Student: The target is NADH dehydrogenase [ubiquinone] 1 alpha subcomplex subunit 2 from Echinostomatoidea.

Target sequence: MSTTMASLAKFGPKVKELRILLSPSAVSSKGTREFLTKHYATLKRENPQLKFMIREAQGTSPKVYTRYEYGKEAMISLVDNSAEEVLEKIKDLSRC

Starting nanobody: QVQLVESGGGSVQAGGSLRLSCAASGSTSSIEEMGWFRQAPGKEREGVAALFIKVGSTYYADSVKGRFTVSLDNAKNTVYLQMNSLKPEDTALYYCAAIAFVPIAPGEKELKIYWGQGTQVTVSA

Predicted structure:
Amino acid sequence: MSTTMASLAKFGPKVKELRILLSPSAVSSKGTREFLTKHYATLKRENPQLKFMIREAQGTSPKVYTRYEYGKEAMISLVDNSAEEVLEKIKDLSRC
Amino acid sequence: QVQLVESGGGSVQAGGSLRLSCAASGSTSSIEEMGWFRQAPGKEREGVAALFIKVGSTYYADSVKGRFTVSLDNAKNTVYLQMNSLKPEDTALYYCAAIAFVPIAPGEKELKIYWGQGTQVTVSA
Repeated sequence: MSTTMASLAKFGPKVKELRILLSPSAVSSKGTREFLTKHYATLKRENPQLKFMIREAQGTSPKVYTRYEYGKEAMISLVDNSAEEVLEKIKDLSRC
Repeated sequence: QVQLVESGGGSVQAGGSLRLSCAASGSTSSIEEMGWFRQAPGKEREGVAALFIKVGSTYYADSVKGRFTVSLDNAKNTVYLQMNSLKPEDTALYYCAAIAFVPIAPGEKELKIYWGQGTQVTVSA
């Protein structure tokens, strides 16, 4: 399957790290697992210097942490989001 | 942990063809995507084509779609870029890239990108 080049999200230099936490099995993380499978290699390709971390743990709700300069962090819940809703939240983060 | 070696660059007249190769070695089982970037003089490095190893799907930049084809020889851990109908604006240093997971703690991994040294492609009018 071929895909056209589309910029998923370009993060500015003040964003140092994205960390995505999810359950490997819970339904509430299904969309997040699908998002990662489908899109995260593309996100890394578009943002080679952004540290991109994935943590799986049983019992955790899915979420994304964004770390900025000076140790600032933000968190967004991904509970029950579809893969496309997760993508839109990631796009919103990149616009900040 | 992943080493990439490109080959196949060179000079060709517009309308011609070249085939680039990139052999991967090291921790190749962790690779999620292999592909090609290019950087022309005075421009930023841009993605050209990629193959998503696990699902077999491909990606192409609009500027090369229909002219370039990426493929994989799994037995050799080698990705190819077939470049047809070459134009002078395709002149660039072409880099192989691999995107792979690196475990950093139990249950935790980082997605890293690895680069080859680059191979020059020059297309004369």

Tutor: All structures and binding outcomes here are predictions, with no measured affinities behind them.

Student: Numbering sequentially along each chain, what do p.Tyr59Ser and p.Glu108Lys do to the nanobody?

Tutor: Predicted affinity is far lower. In the starting design, Tyr59 in CDR2 rests against target Met5 and Arg45, while Glu108 in CDR3 forms salt bridges with target Arg19 and Arg55. The variant has no reliable pose. Lysine beside two arginines plausibly brings repulsion, though the lost aromatic ring may also matter.

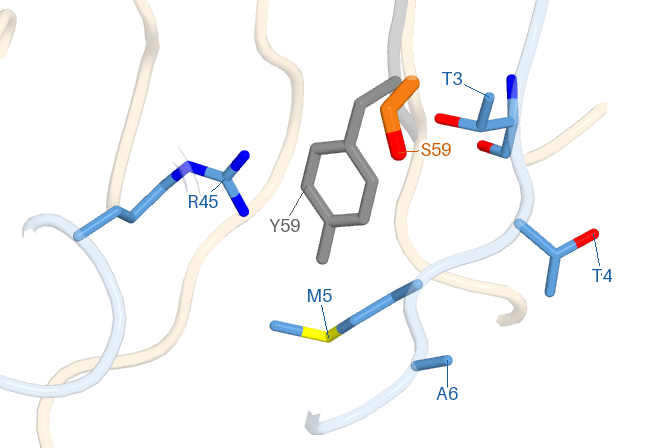
The p.Tyr59Ser change, overlaid on the earlier pose near target Met5 and Arg45, with the old side chain gray, the new one orange and target residues blue. These views use one predicted model apiece and draw its polar contacts as dashes; only those that persist from model to model count as bonds in the text.

Student: What about p.Ser57Glu with p.Lys109His?

Tutor: The pair is predicted to bind much worse. Ser57 in CDR2 has no lasting contact, but Lys109 in CDR3 lies against target Ile54 and shares a backbone hydrogen bond with it. Histidine could keep that bond in principle, so with no trustworthy pose the cause stays unclear.

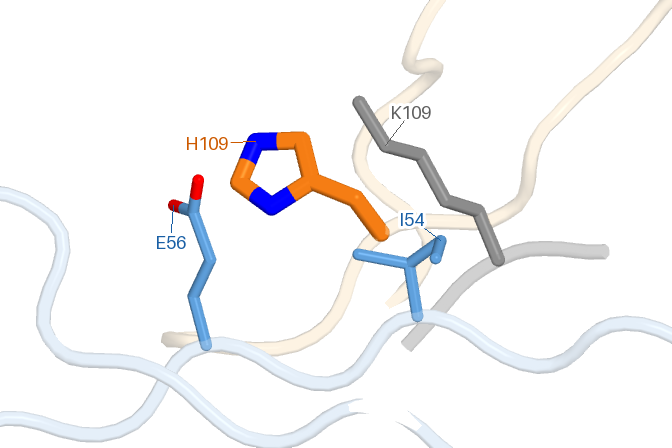
The p.Lys109His change beside target Ile54 and Glu56.

Student: And p.Ala50Ser with p.Leu111Val?

Tutor: Predicted affinity is higher, making this the best design so far. Position 50 in CDR2 only grazes target Arg45 either way. In CDR3, valine keeps leucine's contacts with target Lys44 and Phe52, including the backbone hydrogen bond to Phe52, and trades target Tyr40 for Ile54.

The binder's Glu32, Phe52 and Ile99 now reach Tyr40, while its Phe101 leaves Ile54. Valine suits an extended backbone and may let the loop settle closer, but this round cannot separate the changes.

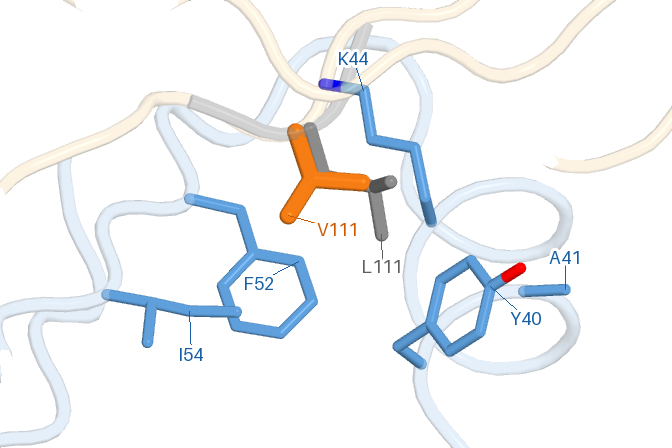
The p.Leu111Val change among target Tyr40, Lys44, Phe52 and Ile54.

Student: Building on that, how do p.Glu108Leu and p.Val111Phe fare?

Tutor: They are predicted to bind far worse, and no dependable pose emerges. Leucine cannot make Glu108's salt bridge with target Arg19, and phenylalanine may be too bulky for valine's place among target Lys44, Phe52 and Ile54.

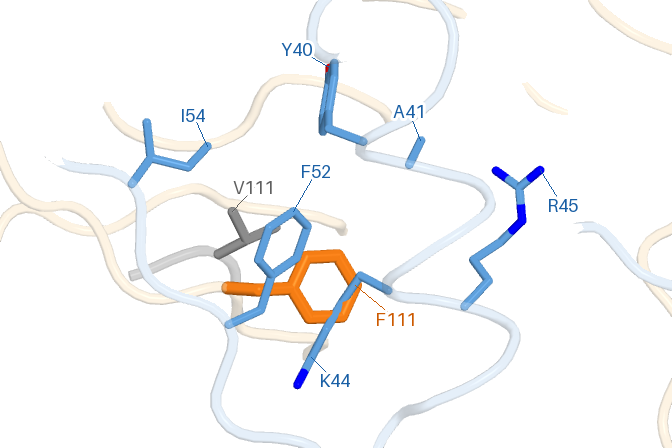
The p.Val111Phe change, overlaid on the earlier pose near target Lys44, Phe52 and Ile54.

Student: Suppose we take p.Val111Leu with p.Ile113Glu?

Tutor: Predicted affinity is much lower. Ile113 in CDR3 lies against target Lys44, Arg45 and Pro48. Glutamate might seem to suit those basic residues, but it offers less nonpolar surface to their carbon chains and the proline ring. The pose is uncertain, and leucine could equally be responsible.

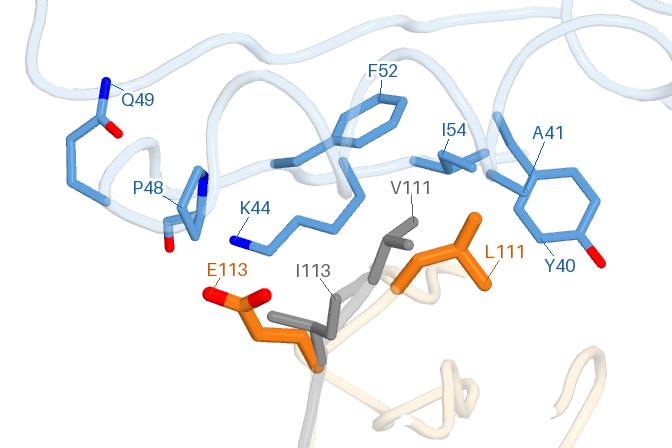
The p.Val111Leu and p.Ile113Glu changes, overlaid on the earlier pose near target Lys44, Pro48 and Phe52.

Student: What happens with p.Phe52Leu and p.Ile99Gly in the binder?

Tutor: That variant is predicted to bind much worse, with no clear placement on the target. Binder Phe52 in CDR2 and Ile99 in CDR3 both touch the target helix at Tyr40 and Ala41, and Ile99 also reaches Arg45. Glycine removes that side chain and may loosen the loop's base, while leucine gives up an aromatic ring.

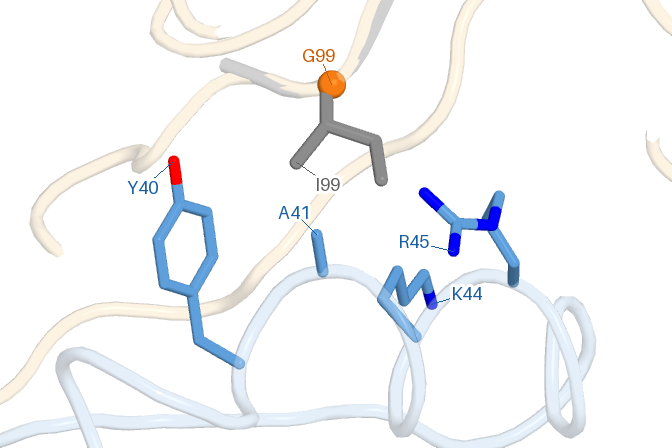
The p.Ile99Gly change, overlaid on the earlier pose near target Tyr40, Ala41 and Arg45.

Student: How about p.Ile99Trp with p.Ile113Lys?

Tutor: Here too, predicted affinity is far lower. Both isoleucines meet the target around Arg45. Tryptophan may crowd the helix, and lysine brings positive charge toward target Lys44 and Arg45, but there is no credible pose to confirm either idea.

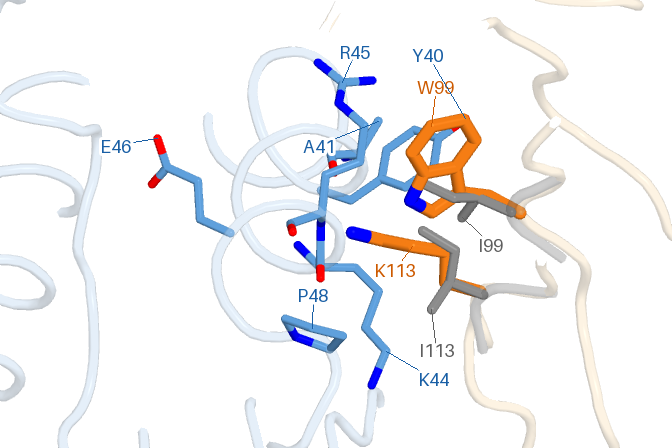
The p.Ile99Trp and p.Ile113Lys changes, overlaid on the earlier pose near target Ala41, Lys44, Arg45 and Pro48.

Student: And p.Val111Leu with p.Ile113Val?

Tutor: The combination is predicted to bind far worse and lacks a reliable pose. Each change moves just one carbon's worth of bulk, adding it beside target Phe52 and removing it beside target Pro48. At least one of these sites seems sensitive to shape.

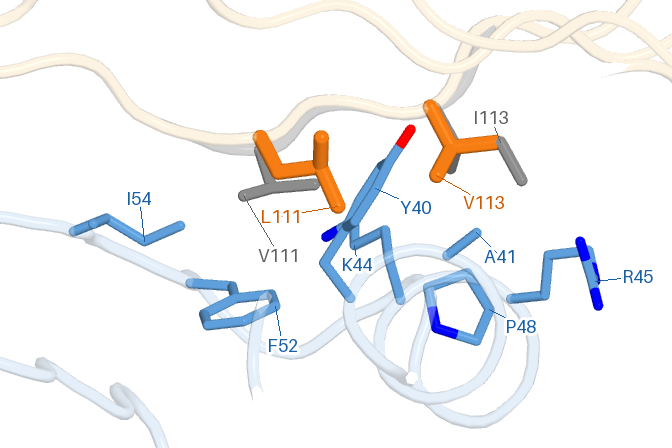
The p.Val111Leu and p.Ile113Val changes, overlaid on the earlier pose near target Lys44, Pro48 and Phe52.

Student: What do the binder changes p.Phe52Val and p.Lys112Tyr give?

Tutor: They give much lower predicted affinity, without a settled pose. Valine may fall short of target Tyr40 and Ala41, which the phenylalanine reaches. Lys112 in CDR3 merely brushes target Lys44, so its contacts say little about tyrosine's effect.

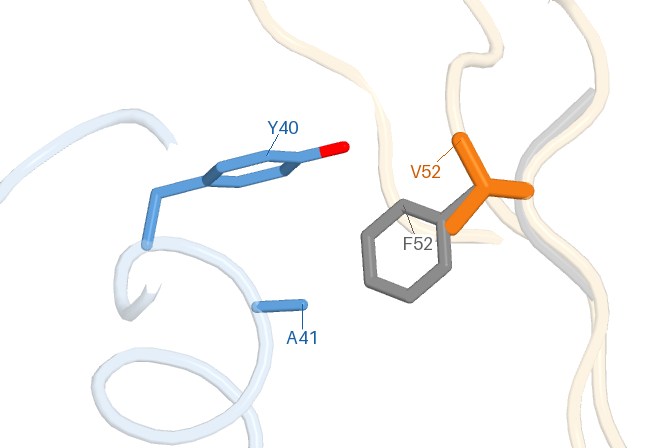
The binder's p.Phe52Val change, overlaid on the earlier pose near target Tyr40 and Ala41.

Student: What does p.Val111Leu do alone?

Tutor: It is predicted to bind far worse. Valine's fit against target Lys44, Phe52 and Ile54 gives way to an uncertain pose. This suggests valine drives the third round's gain, and leucine could explain both paired losses that contain it. Yet the starting design accommodates Leu111 alongside Ala50, so context seems to matter.

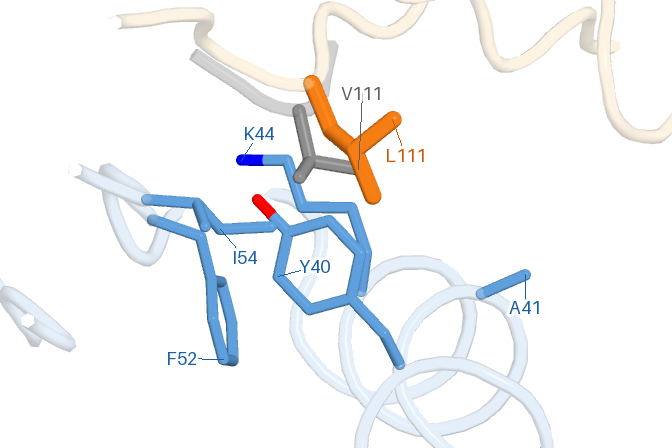
The p.Val111Leu change among target Tyr40, Lys44, Phe52 and Ile54.

Student: And p.Glu108Asp with p.Val111Ile?

Tutor: Predicted affinity is far lower, although both changes are conservative. Aspartate keeps the charge but may not reach target Arg19, and isoleucine keeps the branching but adds bulk near target Phe52 and Ile54. With no firm pose, either could be the cause.

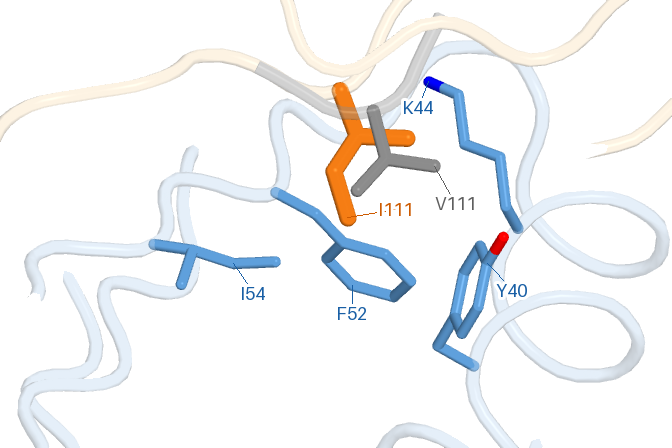
The p.Val111Ile change near target Tyr40, Lys44, Phe52 and Ile54.

Student: How does p.Ser50Ala do with p.Phe101Ile?

Tutor: This pair is predicted to bind better and becomes the best design so far. The restored Ala50 sits against target Arg45, which serine only skims, and binder Glu33 and Tyr59 also gain contact there. Ile101 in CDR3 touches target Tyr40, as phenylalanine does.

Binder Val111 picks up Tyr40 as binder Phe52 and Ile99 lose it, and Lys109 stops packing against target Ile54. A closer fit around Arg45 may help, but neither change is isolated.

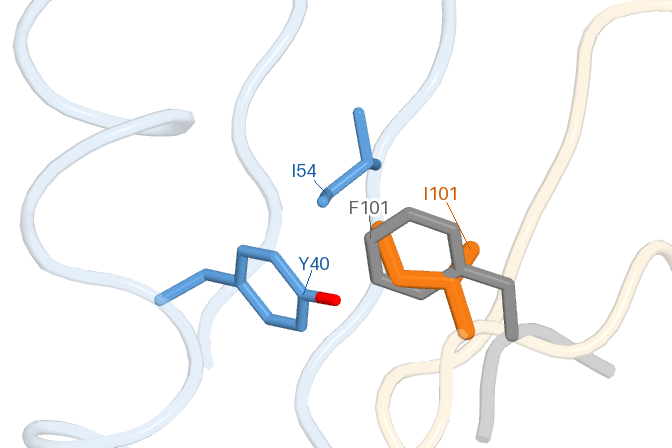
The p.Phe101Ile change beside target Tyr40 and Ile54.

Student: From there, what about p.Glu108Tyr and p.Lys109Ile?

Tutor: Predicted affinity is much lower, and the pose becomes unreliable. In the best design so far, Glu108 pairs with target Arg19 and Lys109 with target Glu56. Neutral replacements can form neither salt bridge, which plausibly weakens the loop's hold on the target's strands.

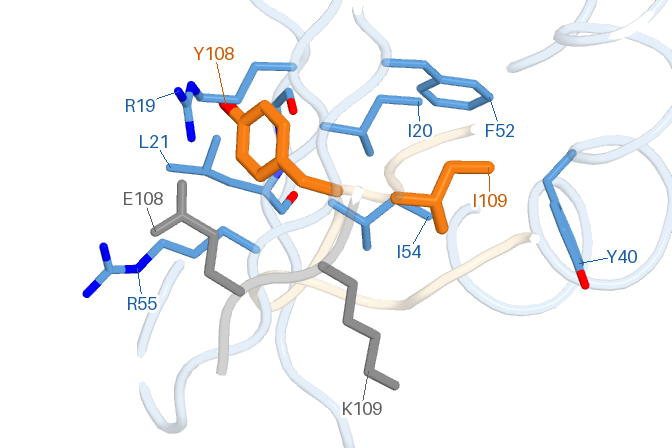
The p.Glu108Tyr and p.Lys109Ile changes, overlaid on the earlier pose near target Arg19, Ile54 and Arg55.

Student: And p.Ile101Leu with p.Ile113Thr?

Tutor: Together they are predicted to bind far worse, with no convincing pose. Leucine shifts the branch point of the side chain facing target Tyr40. Threonine puts a hydroxyl where Ile113 meets target Lys44 and Pro48, possibly spoiling a nonpolar contact.

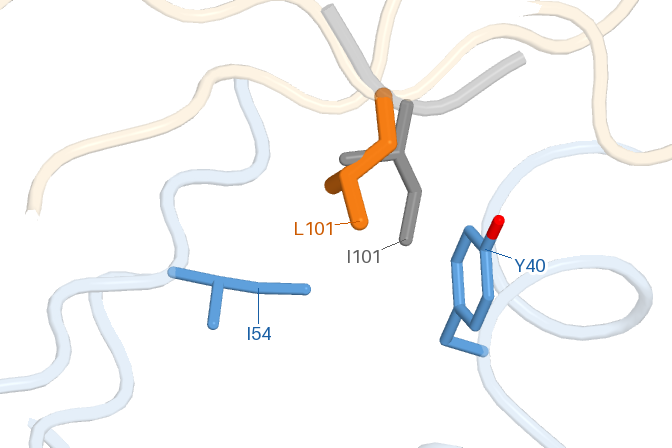
The p.Ile101Leu change near target Tyr40 and Ile54.

Student: What comes of p.Thr58Val with p.Ile101Thr?

Tutor: Predicted affinity is essentially unchanged, so neither is kept. Thr58 in CDR2 grazes target Ser2 and Thr3, and valine makes no lasting contact. Thr101 still meets target Tyr40, suggesting some tolerance for polarity. Binder Lys109 regains its packing against target Ile54, while framework Trp115 loses target Pro48.

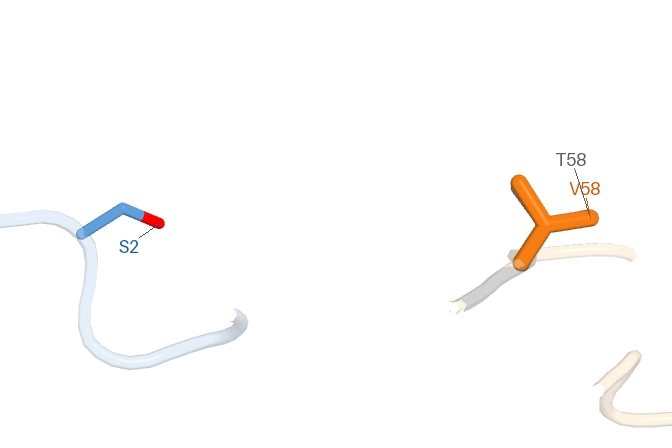
The p.Thr58Val change near target Ser2.

Student: How about p.Ile99Val with p.Lys109Tyr?

Tutor: This version is predicted to bind much worse. Valine shortens the side chain lying against target Ala41, Lys44 and Arg45, and tyrosine cannot keep the salt bridge to target Glu56. Both losses may count, though no dependable pose shows which.

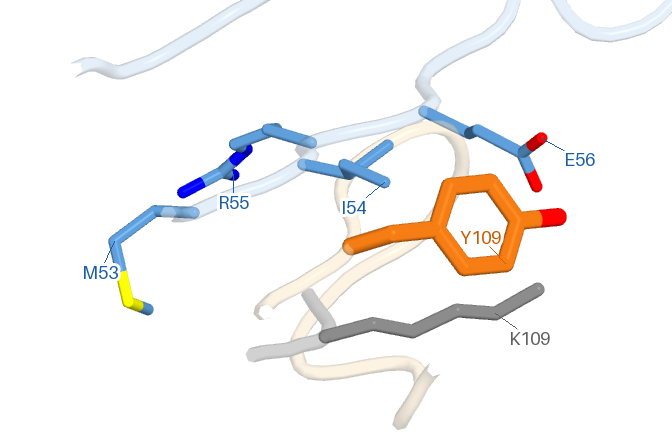
The p.Lys109Tyr change, overlaid on the earlier pose near target Ile54, Arg55 and Glu56.

Student: What does the binder's p.Phe52Asn do alone?

Tutor: Predicted affinity is higher, and this is now the best design so far. The phenylalanine touches target Met5 and Ala41, whereas asparagine has no persistent contact. Binder Lys65 also leaves target Thr4, and binder Glu110 leaves target Lys51. These contacts do not explain the gain. They do suggest the ring is dispensable here, so the earlier losses with leucine and valine may stem from their partner changes.

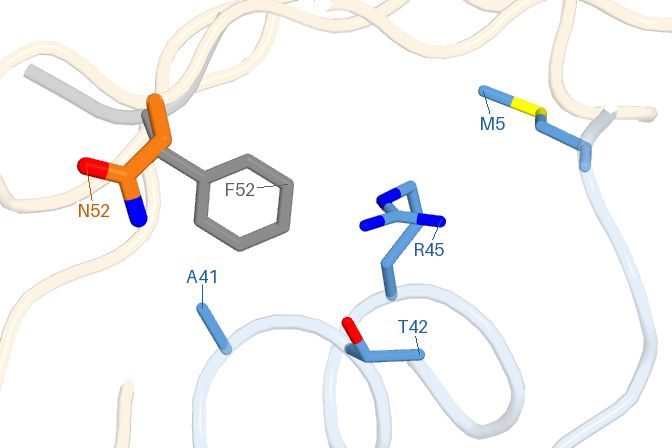
The binder's p.Phe52Asn change near target Met5, Ala41 and Arg45.

Student: With that kept, what about p.Ser57Arg and p.Ile101Asp?

Tutor: The variant is predicted to bind worse. Arg57 just reaches target Thr3, and Asp101 adds a hydrogen bond to target Tyr40 while staying against it. Binder Tyr60, Glu108 and Lys109 gain packing with target Ser2, Arg55 and Ile54, respectively, but Lys109 loses its salt bridge to target Glu56. That loss, or the cost of stripping water from aspartate, may outweigh the additions.

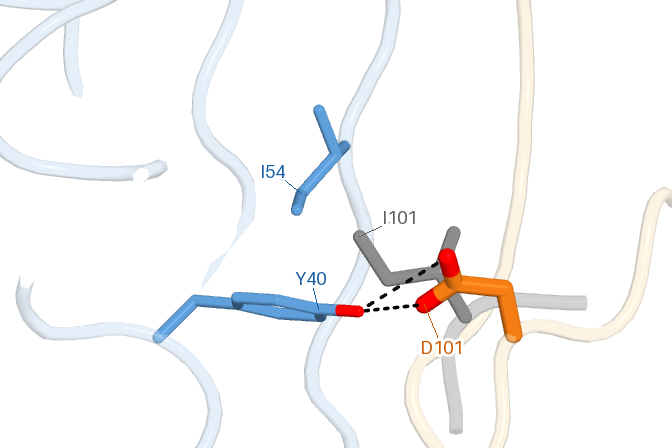
The p.Ile101Asp change beside target Tyr40 and Ile54.

Student: And p.Glu33Met with p.Ile101Gln?

Tutor: Predicted affinity is far lower, with no reliable pose. Glu33 in CDR1 touches target Ala41 and forms a salt bridge with target Arg45, which methionine cannot replace. That is a plausible cause, though glutamine may also fit poorly against target Tyr40.

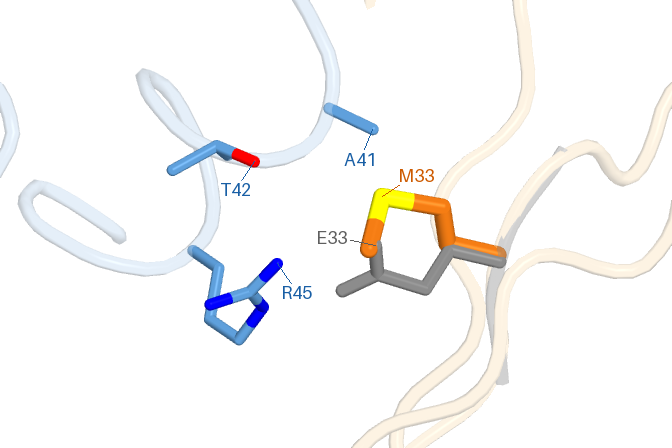
The p.Glu33Met change, overlaid on the earlier pose near target Ala41, Thr42 and Arg45.

Student: Which design is best overall?

Tutor: The one carrying p.Phe52Asn, p.Phe101Ile and p.Leu111Val, with position 50 back at alanine. It is predicted to bind far better than the start, and its modelled interface is confident.

Final nanobody: QVQLVESGGGSVQAGGSLRLSCAASGSTSSIEEMGWFRQAPGKEREGVAALNIKVGSTYYADSVKGRFTVSLDNAKNTVYLQMNSLKPEDTALYYCAAIAIVPIAPGEKEVKIYWGQGTQVTVSA

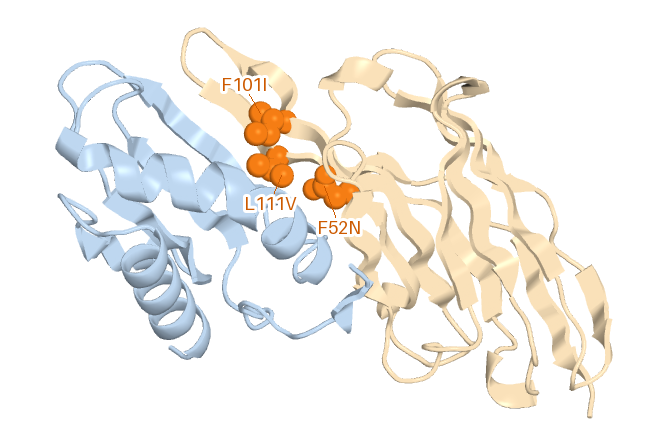
The whole final complex, with the target pale blue, the binder pale orange and side chains differing from the start as orange spheres.

Student: So what does this target want from a binder?

Tutor: The predictions favor a CDR3 running along the target's strand, with backbone hydrogen bonds from binder Gly107, Lys109 and Val111 to target Glu56, Ile54 and Phe52. Position 111 does best with compact valine. Complementary charges surround this pairing: binder Glu33 with target Arg45, Glu108 with target Arg19, and Lys109 with target Glu56.

Along the target's helix and the adjoining Pro48, they favor isoleucine at binder positions 99 and 113 and alanine at 50. Binder position 101, facing target Tyr40, accepts isoleucine or threonine, and 52 does well with a small polar asparagine.

They weigh against enlarging residue 111, removing those charges, or reshaping Ile99 and Ile113, although only the first is shown by a change made alone. Extra contacts do not by themselves mean higher predicted affinity.